Designing an antibody Fv against a HicB family antitoxin

The site on this type II toxin-antitoxin system HicB family antitoxin, from Acidobacteriota, posed a problem of mixed chemistry. Its strands and helices placed hydrophobic side chains right beside charged and polar ones, so a binder had to cover the first kind while accommodating the second. All structures and outcomes described here came from computation, not experiment.

Target sequence: MKSEAVSLPVIAGVPLDCSFWLEDDGWSGVCERLSVIVRGGSFEDAKKNMEAALQDHIERVLCEHLGRSSQRIA

Starting Fv: VH: EVQLQQSGAELVKPGASVKISCKASGYIFRPHEMNWVKQSRGKSLEWIGYILPVFGRTNYNQRFKGKATLTVDKSSSTAYIQLNSLTSEDSAVYYCARLINLLLGAMDYWGQGTSVTVSS VL: DIVMTQTTSSLSASLGDRVTISCRASQDIRNGLNWYQQKPDGTVKLLLYYTSFLHSGVPSRFSGSGSGTDYSLTISNLEPEDIATYYCQQYEDDTSTFGGGTKLEIK

Here is the predicted structure of the unmutated complex.
Amino acid sequence: MKSEAVSLPVIAGVPLDCSFWLEDDGWSGVCERLSVIVRGGSFEDAKKNMEAALQDHIERVLCEHLGRSSQRIA
Amino acid sequence: EVQLQQSGAELVKPGASVKISCKASGYIFRPHEMNWVKQSRGKSLEWIGYILPVFGRTNYNQRFKGKATLTVDKSSSTAYIQLNSLTSEDSAVYYCARLINLLLGAMDYWGQGTSVTVSS
Amino acid sequence: DIVMTQTTSSLSASLGDRVTISCRASQDIRNGLNWYQQKPDGTVKLLLYYTSFLHSGVPSRFSGSGSGTDYSLTISNLEPEDIATYYCQQYEDDTSTFGGGTKLEIK
Repeated sequence: MKSEAVSLPVIAGVPLDCSFWLEDDGWSGVCERLSVIVRGGSFEDAKKNMEAALQDHIERVLCEHLGRSSQRIA
Repeated sequence: EVQLQQSGAELVKPGASVKISCKASGYIFRPHEMNWVKQSRGKSLEWIGYILPVFGRTNYNQRFKGKATLTVDKSSSTAYIQLNSLTSEDSAVYYCARLINLLLGAMDYWGQGTSVTVSS
Repeated sequence: DIVMTQTTSSLSASLGDRVTISCRASQDIRNGLNWYQQKPDGTVKLLLYYTSFLHSGVPSRFSGSGSGTDYSLTISNLEPEDIATYYCQQYEDDTSTFGGGTKLEIK
């Protein structure tokens, strides 16, 4: 039986609880499980910043544990 | 470089209180739980509790409720443990330790320890 | 409460040996187990997290394994710097519990 190597694009959803609150100088958000904190000028900005920070954090962790470069995956 | 620098050794009388500091540097302080661990001479590590600096939320080992109080000063990135009504049973080394995150539950950086000696 | 048991409190071995330190949990901890090294001077360092992942800077002669309630730390090619006490730790449900420790001595 002949084997073939193929690249499979996999998308997985990971539910991560985040808390957002208003402070004197804008919004803050924290993901306690991953110890990630962000700032934003609005709730929507803080949420967007959190989504980006969590994505970056997960990608970095995967690179460290899988030996992958920081090269983008198409 | 992540560092946790604890205050110096304490020699105190029974019935007194002591407050130990743990100054954090080299990372973003607010989102990481700070744990405190007791070790009596020749004994194992015993978890006291944690504080989450961003909210000041604490959780204590039941055995230390009423004995230990955990606080933080976010502006100086410093965590504190106050030990009340000291007895000889409180003589130990006390460590602060940063939690990497809740998913892994690992204390990846530890302070150097602070010796507390309660003498009659 | 989850009780962590290290049945061997002291272990004696020779340089170059392969040693295994055991840790048992009173219930399934779903691989949520970490290992720490405490040197004789009191310095504590994380060795492994989540059963088998090496913390940054830890030599590859350290390895971890296990599942469910039974876990182990293995040190291959024992070196003098490995004289220490080794602790396992679980972190289920917002609490932490350490094992009683295993003191490793070089004979």

Binder residues carry H: for the heavy chain or L: for the light chain and are numbered sequentially along each, while target residues have no prefix. In the starting model, CDR-H1 lay against S35 and I37 and reached E23, CDR-H2 covered W21, V30 and E32, CDR-H3 ran along R33 and L34, and CDR-L2 touched H65. Each design was made from the current lead, initially this Fv, and compared with it.

The short version for H:N101G was likely worse binding. The asparagine in CDR-H3 had rested against L34, whereas the glycine variant could not be placed reliably on the target. Losing the side chain and making the loop more flexible may both have mattered.

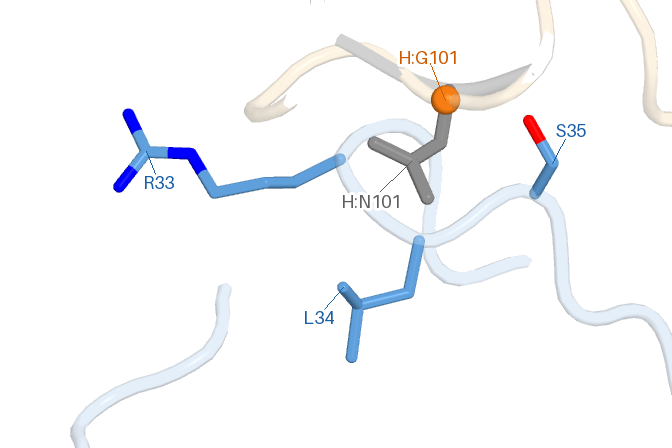
H:N101G near R33, L34 and S35, overlaid on the earlier pose, with the old side chain gray, the new one orange and target residues blue. Throughout, dashed lines are the polar contacts of just the one model drawn; the text follows the consensus of the predictions, so the two can differ.

As for H:L103F, it was predicted to bind the target worse. The leucine had touched L34 and shared a main-chain hydrogen bond with R33. Phenylalanine gave no dependable pose, perhaps because a rigid ring fitted poorly where the two backbones met.

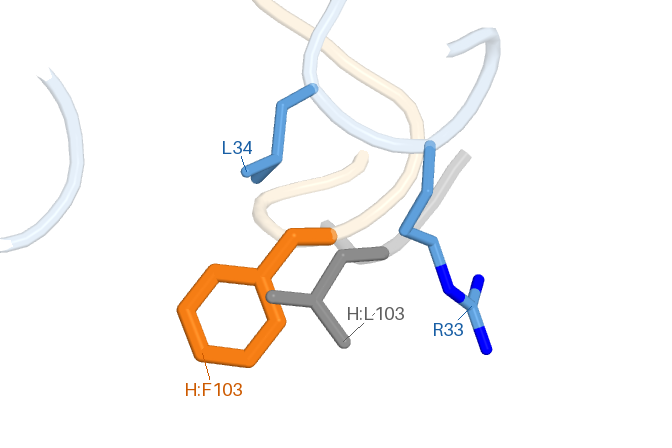
H:L103F with target residues R33 and L34.

The H:R30Y variant's modelled grip was looser than before. This CDR-H1 arginine had formed a salt bridge with E23 while lying against I37. Tyrosine could offer a hydrophobic surface but no positive charge, which may explain why the variant's position on the target became uncertain.

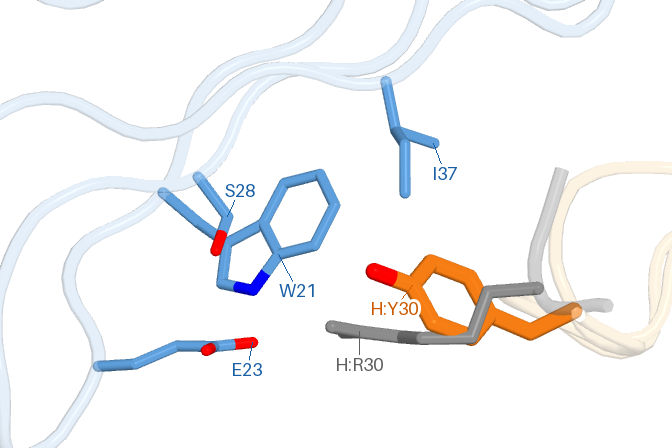
H:R30Y with target residues W21, E23, S28 and I37.

H:L52F was a large predicted gain for binding. Leucine at this CDR-H2 position had reached only E32, but phenylalanine also covered V30, and nearby H:V54 joined it there. The broad ring apparently completed a hydrophobic cluster over the target's strand. The gain came even though H:E33 now pressed against E32, bringing like charges together. This design became the current lead.

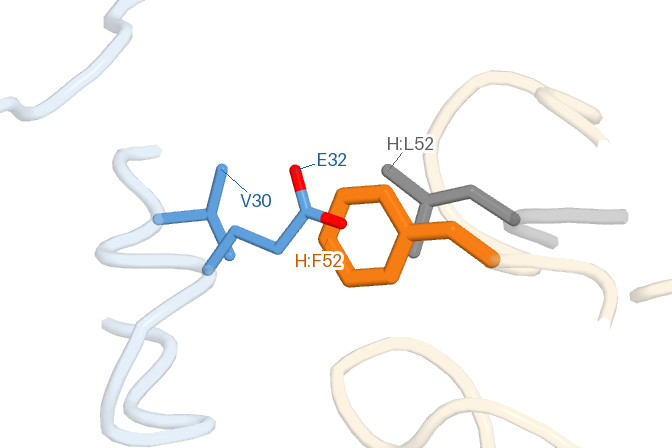
H:L52F with target residues V30 and E32.

For L:L54I, the short version was likely no change. In the current lead, the backbone of this CDR-L2 leucine hydrogen-bonded to R68, while the isoleucine kept no consistent contact with the target. That bond therefore seemed to contribute little, and the leucine stayed.

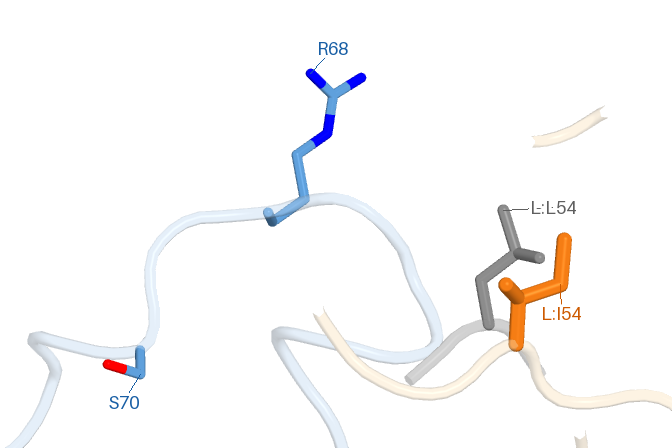
L:L54I with target residues R68 and S70.

The L:L54Y variant was expected to bind the target about the same. Tyrosine lay against S70 instead of bonding to R68, and L:F53 lost touch with S69. Contacts near the target's C-terminus appeared to be interchangeable, and the replacement was not kept.

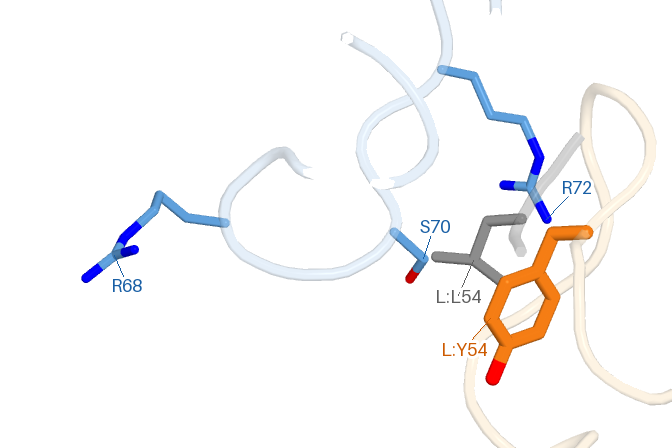
L:L54Y with target residues R68, S70 and R72.

With L:F53K, the predicted grip was no tighter or looser than before. The phenylalanine had touched H65, R68 and S69. Lysine retained only H65, and the bond from L:L54 to R68 disappeared too, again suggesting that the residues beyond H65 offered little. The current lead was unchanged.

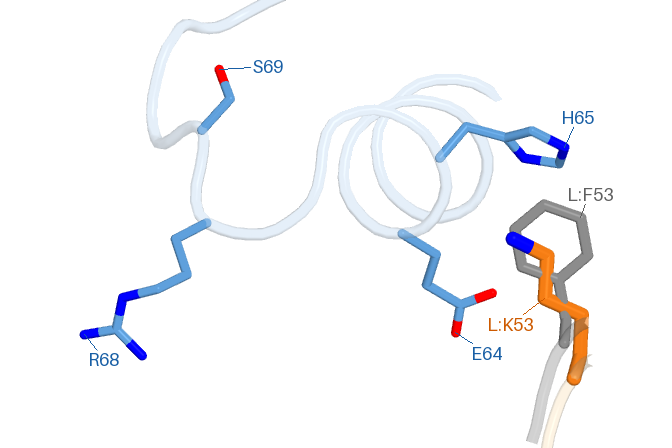
L:F53K with target residues E64, H65, R68 and S69.

H:L104Y was a computed gain for binding. Leucine in this part of CDR-H3 had only grazed H65, whereas tyrosine hydrogen-bonded to both E64 and H65, its length and hydroxyl apparently suiting this polar stretch of helix. New packing appeared between H:L103 and V61, L:Y50 and H65, and L:F53 and E64. In exchange, H:I100 lost a backbone hydrogen bond to S35, H:L103 stopped packing against R33, and L:F53 left S69. The design became the current lead, carrying H:L52F with it.

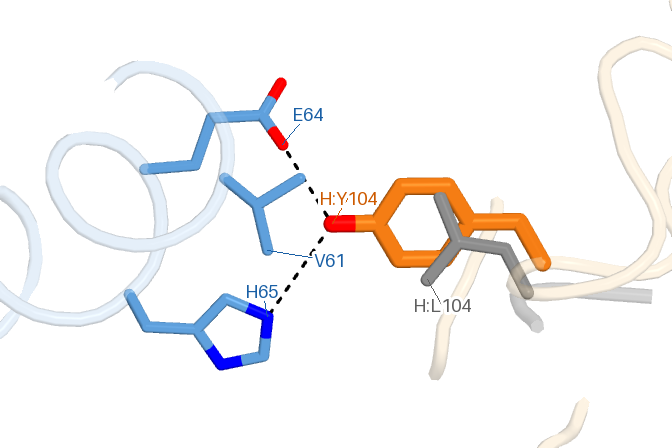
H:L104Y with target residues V61, E64 and H65.

In short, H:N101S likely made no difference to binding. Serine touched L34 as asparagine had, and the backbone bond from H:I100 to S35 returned without evident benefit. Set beside the glycine result, this suggested that a small polar side chain was enough here. Asparagine was retained.

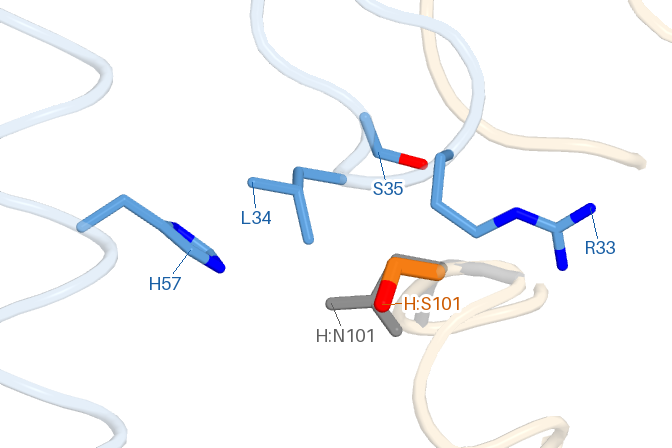
H:N101S with target residues R33, L34, S35 and H57.

The H:L103D variant was predicted to bind the target far worse. Leucine had been lying against L34 and V61 while bonding to the R33 backbone, and with aspartate no convincing pose emerged. In this version of the Fv, trading hydrophobic contact for a negative charge seemed costly.

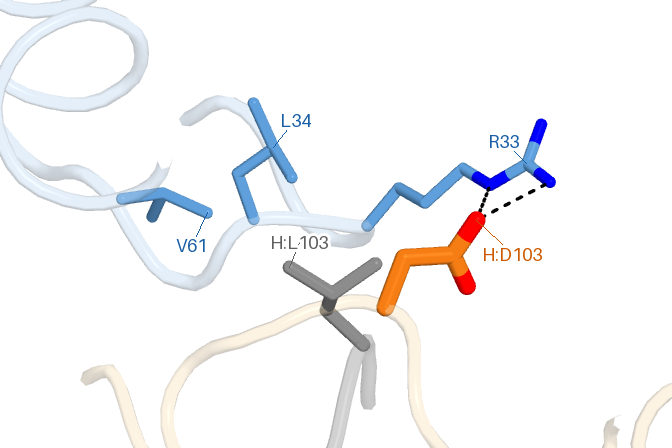
H:L103D with target residues R33, L34 and V61.

The modelled grip of H:F52Q was much looser than before. Glutamine still reached E32 but no longer covered V30. The losses spread, as H:F55 came away from V30 and both H:E33 and H:L102 stopped packing against E32. The phenyl ring had probably been supporting its neighbors in a way that a flexible, polar side chain could not.

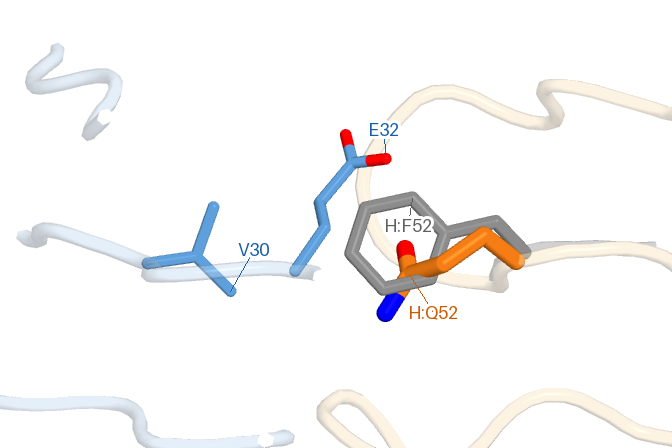
H:F52Q with target residues V30 and E32.

H:F52H was a large predicted loss for binding. Where phenylalanine had spanned V30 and E32, histidine left the complex without a reliable arrangement. Aromatic character alone was apparently insufficient when the ring was smaller and more polar.

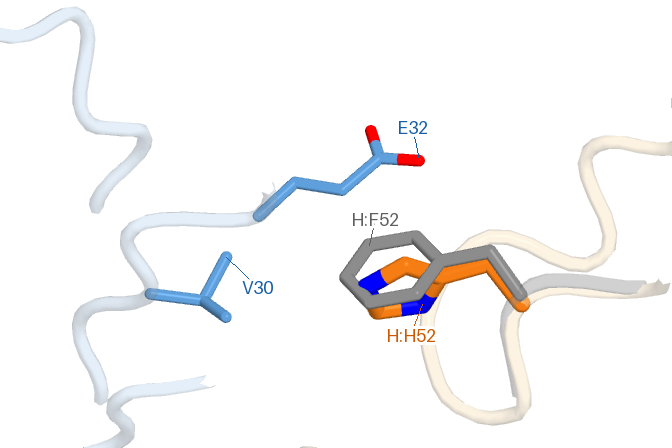
H:F52H near V30 and E32, overlaid on the earlier pose.

The short version for H:F52R + H:V54E + H:L102M was likely much worse binding. Charges replaced the CDR-H2 side chains that had covered W21, V30 and E32, and methionine replaced a leucine that had lain along E32 and R33 and bonded to the R33 backbone. No trustworthy pose resulted. Charging the hydrophobic cluster was a plausible cause, but the three replacements could not be judged separately.

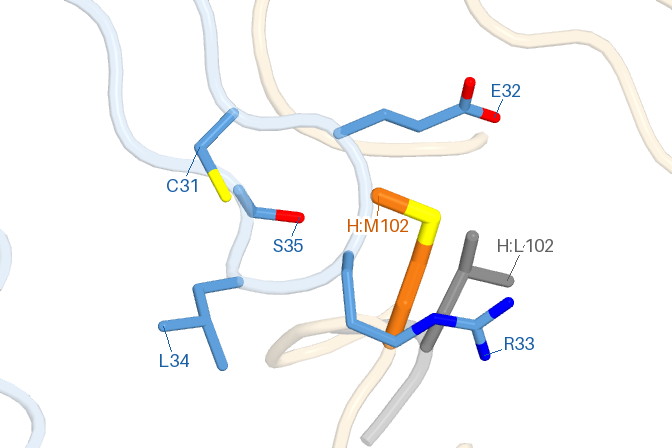
H:L102M near C31, E32, R33, L34 and S35, overlaid on the earlier pose.

As for H:F52L + H:N101S + H:Y104L, it was expected to bind far worse, and it could not be positioned with confidence. It gave up the ring over V30 and the tyrosine that bonded to E64 and H65. Since the serine beside L34 had been neutral alone, reversing the two earlier gains was the likelier explanation.

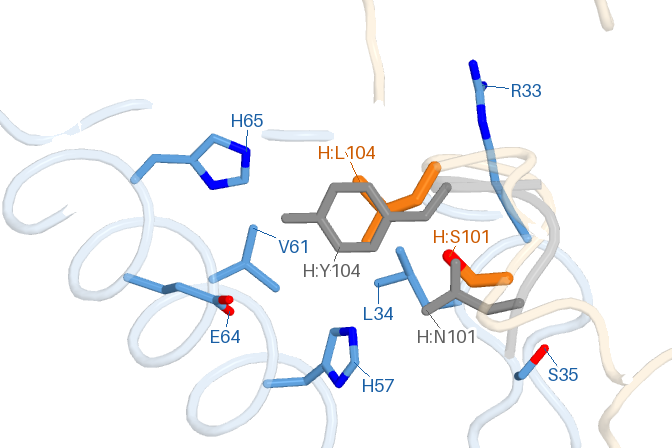
H:N101S and H:Y104L with target residues R33, L34, S35, H57, V61, E64 and H65.

With H:V54I + H:R57Y + L:S52E, the computed grip was much looser than before. H:V54 had sat against W21 and V30, H:R57 had formed a salt bridge with E32, and L:S52 had made no lasting contact. The variant had no well-defined pose. Crowding at the valine's position, loss of the salt bridge or the added negative charge could each have contributed.

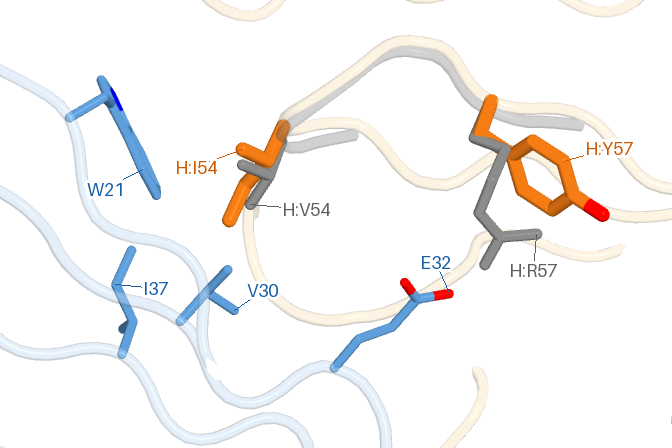
H:V54I and H:R57Y with target residues W21, V30, E32 and I37.

H:E33H + H:I100L + H:L103D was a predicted gain for binding. In CDR-H1, histidine replaced the glutamate that had sat uncomfortably close to E32, keeping the packing and adding a hydrogen bond. H:L100 only brushed S35, as isoleucine had. H:D103 gave up the V61 contact and the main-chain bond to R33, but packed against R33 and L34 and formed a salt bridge with R33.

The same aspartate had been strongly unfavorable alone, so its effect depended on its companions. One possibility was that removing the charge of H:E33 let the binder carry a new acid near E32 and R33, although no design tested that separately. All three replacements went forward in the current lead.

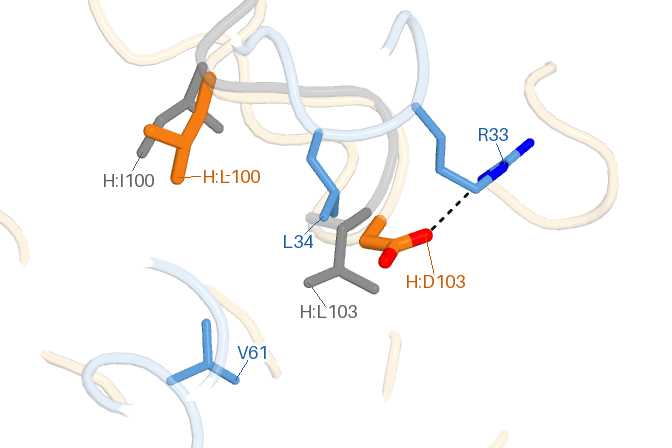
H:L103D and H:I100L with target residues R33, L34 and V61.

For H:F52I, the short version was likely much worse binding. Isoleucine yielded no credible pose in place of the ring that had covered V30 and E32. Together with the leucine result, this implied that hydrophobicity alone fell short and that the ring's size and flat shape mattered.

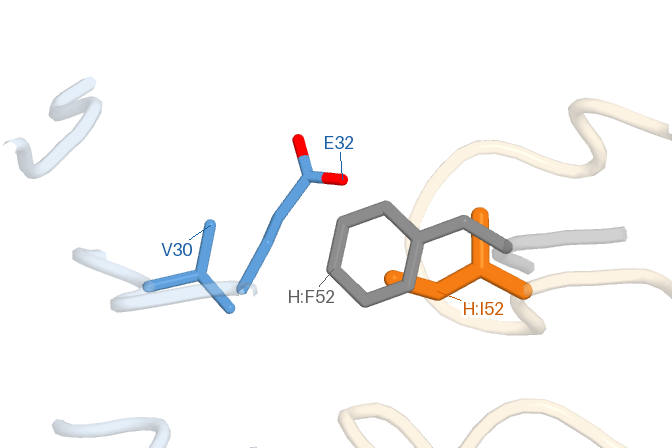
H:F52I with target residues V30 and E32.

The H:R57Y variant was predicted to bind the target about the same. Arginine's salt bridge with E32 gave way to a glancing contact from tyrosine. The bridge thus appeared dispensable in this setting, possibly because H:H33 also engaged E32. The arginine stayed.

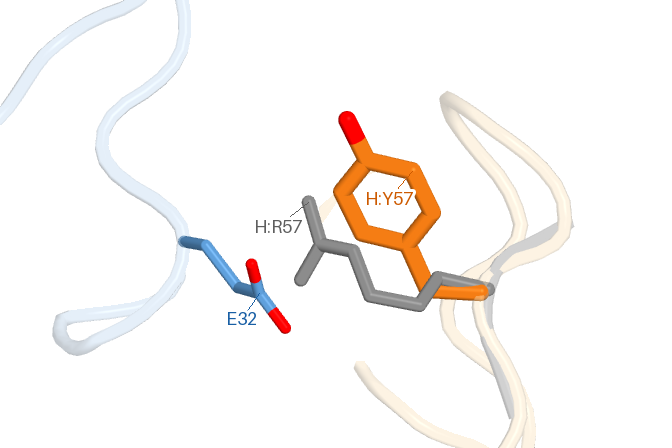
H:R57Y with target residue E32.

The best design overall was H:E33H + H:L52F + H:I100L + H:L103D + H:L104Y. It was predicted to bind far better than the starting Fv, and its interface was modelled with confidence. That model also showed the light chain assisting, with L:Y49 hydrogen-bonded to E64 and L:D94 in a salt bridge with R33.

Final Fv: VH: EVQLQQSGAELVKPGASVKISCKASGYIFRPHHMNWVKQSRGKSLEWIGYIFPVFGRTNYNQRFKGKATLTVDKSSSTAYIQLNSLTSEDSAVYYCARLLNLDYGAMDYWGQGTSVTVSS VL: DIVMTQTTSSLSASLGDRVTISCRASQDIRNGLNWYQQKPDGTVKLLLYYTSFLHSGVPSRFSGSGSGTDYSLTISNLEPEDIATYYCQQYEDDTSTFGGGTKLEIK

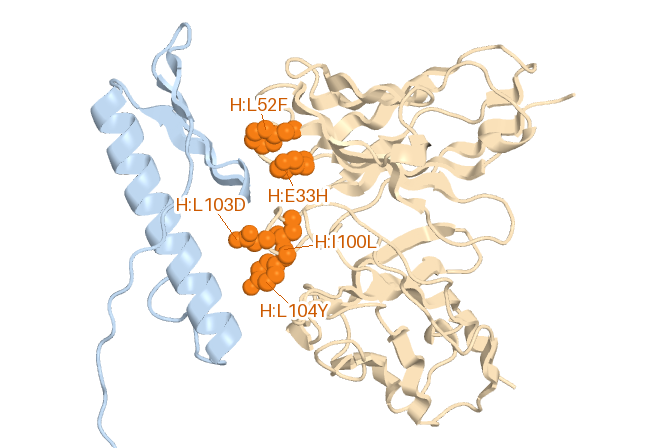
The whole final complex, with the target pale blue, the binder pale orange and side chains that differ from the start as orange spheres.

Above all, the predictions favored a large, flat, nonpolar side chain over V30 and E32. Phenylalanine at H:52 supplied it, with H:V54 and H:F55 extending the cover to W21, while leucine, isoleucine, glutamine and histidine all did far worse there. They also favored tyrosine at H:104 to hydrogen-bond with E64 and H65, arginine at H:30 to pair with E23, and a small polar residue at H:101 beside L34. H:L102 held a main-chain bond to R33 in both the starting and final models, but was never varied alone.

Around E32 and R33, the predictions favored a hydrogen-bonding histidine at H:33 and an aspartate at H:103, supported only as a set with H:I100L. The salt bridge from H:57 and the light-chain contacts with R68, S69 and S70 appeared to matter little. The choices to avoid were glycine at H:101, phenylalanine at H:103, aspartate there without its companion replacements, tyrosine at H:30, and giving up the phenyl ring over V30.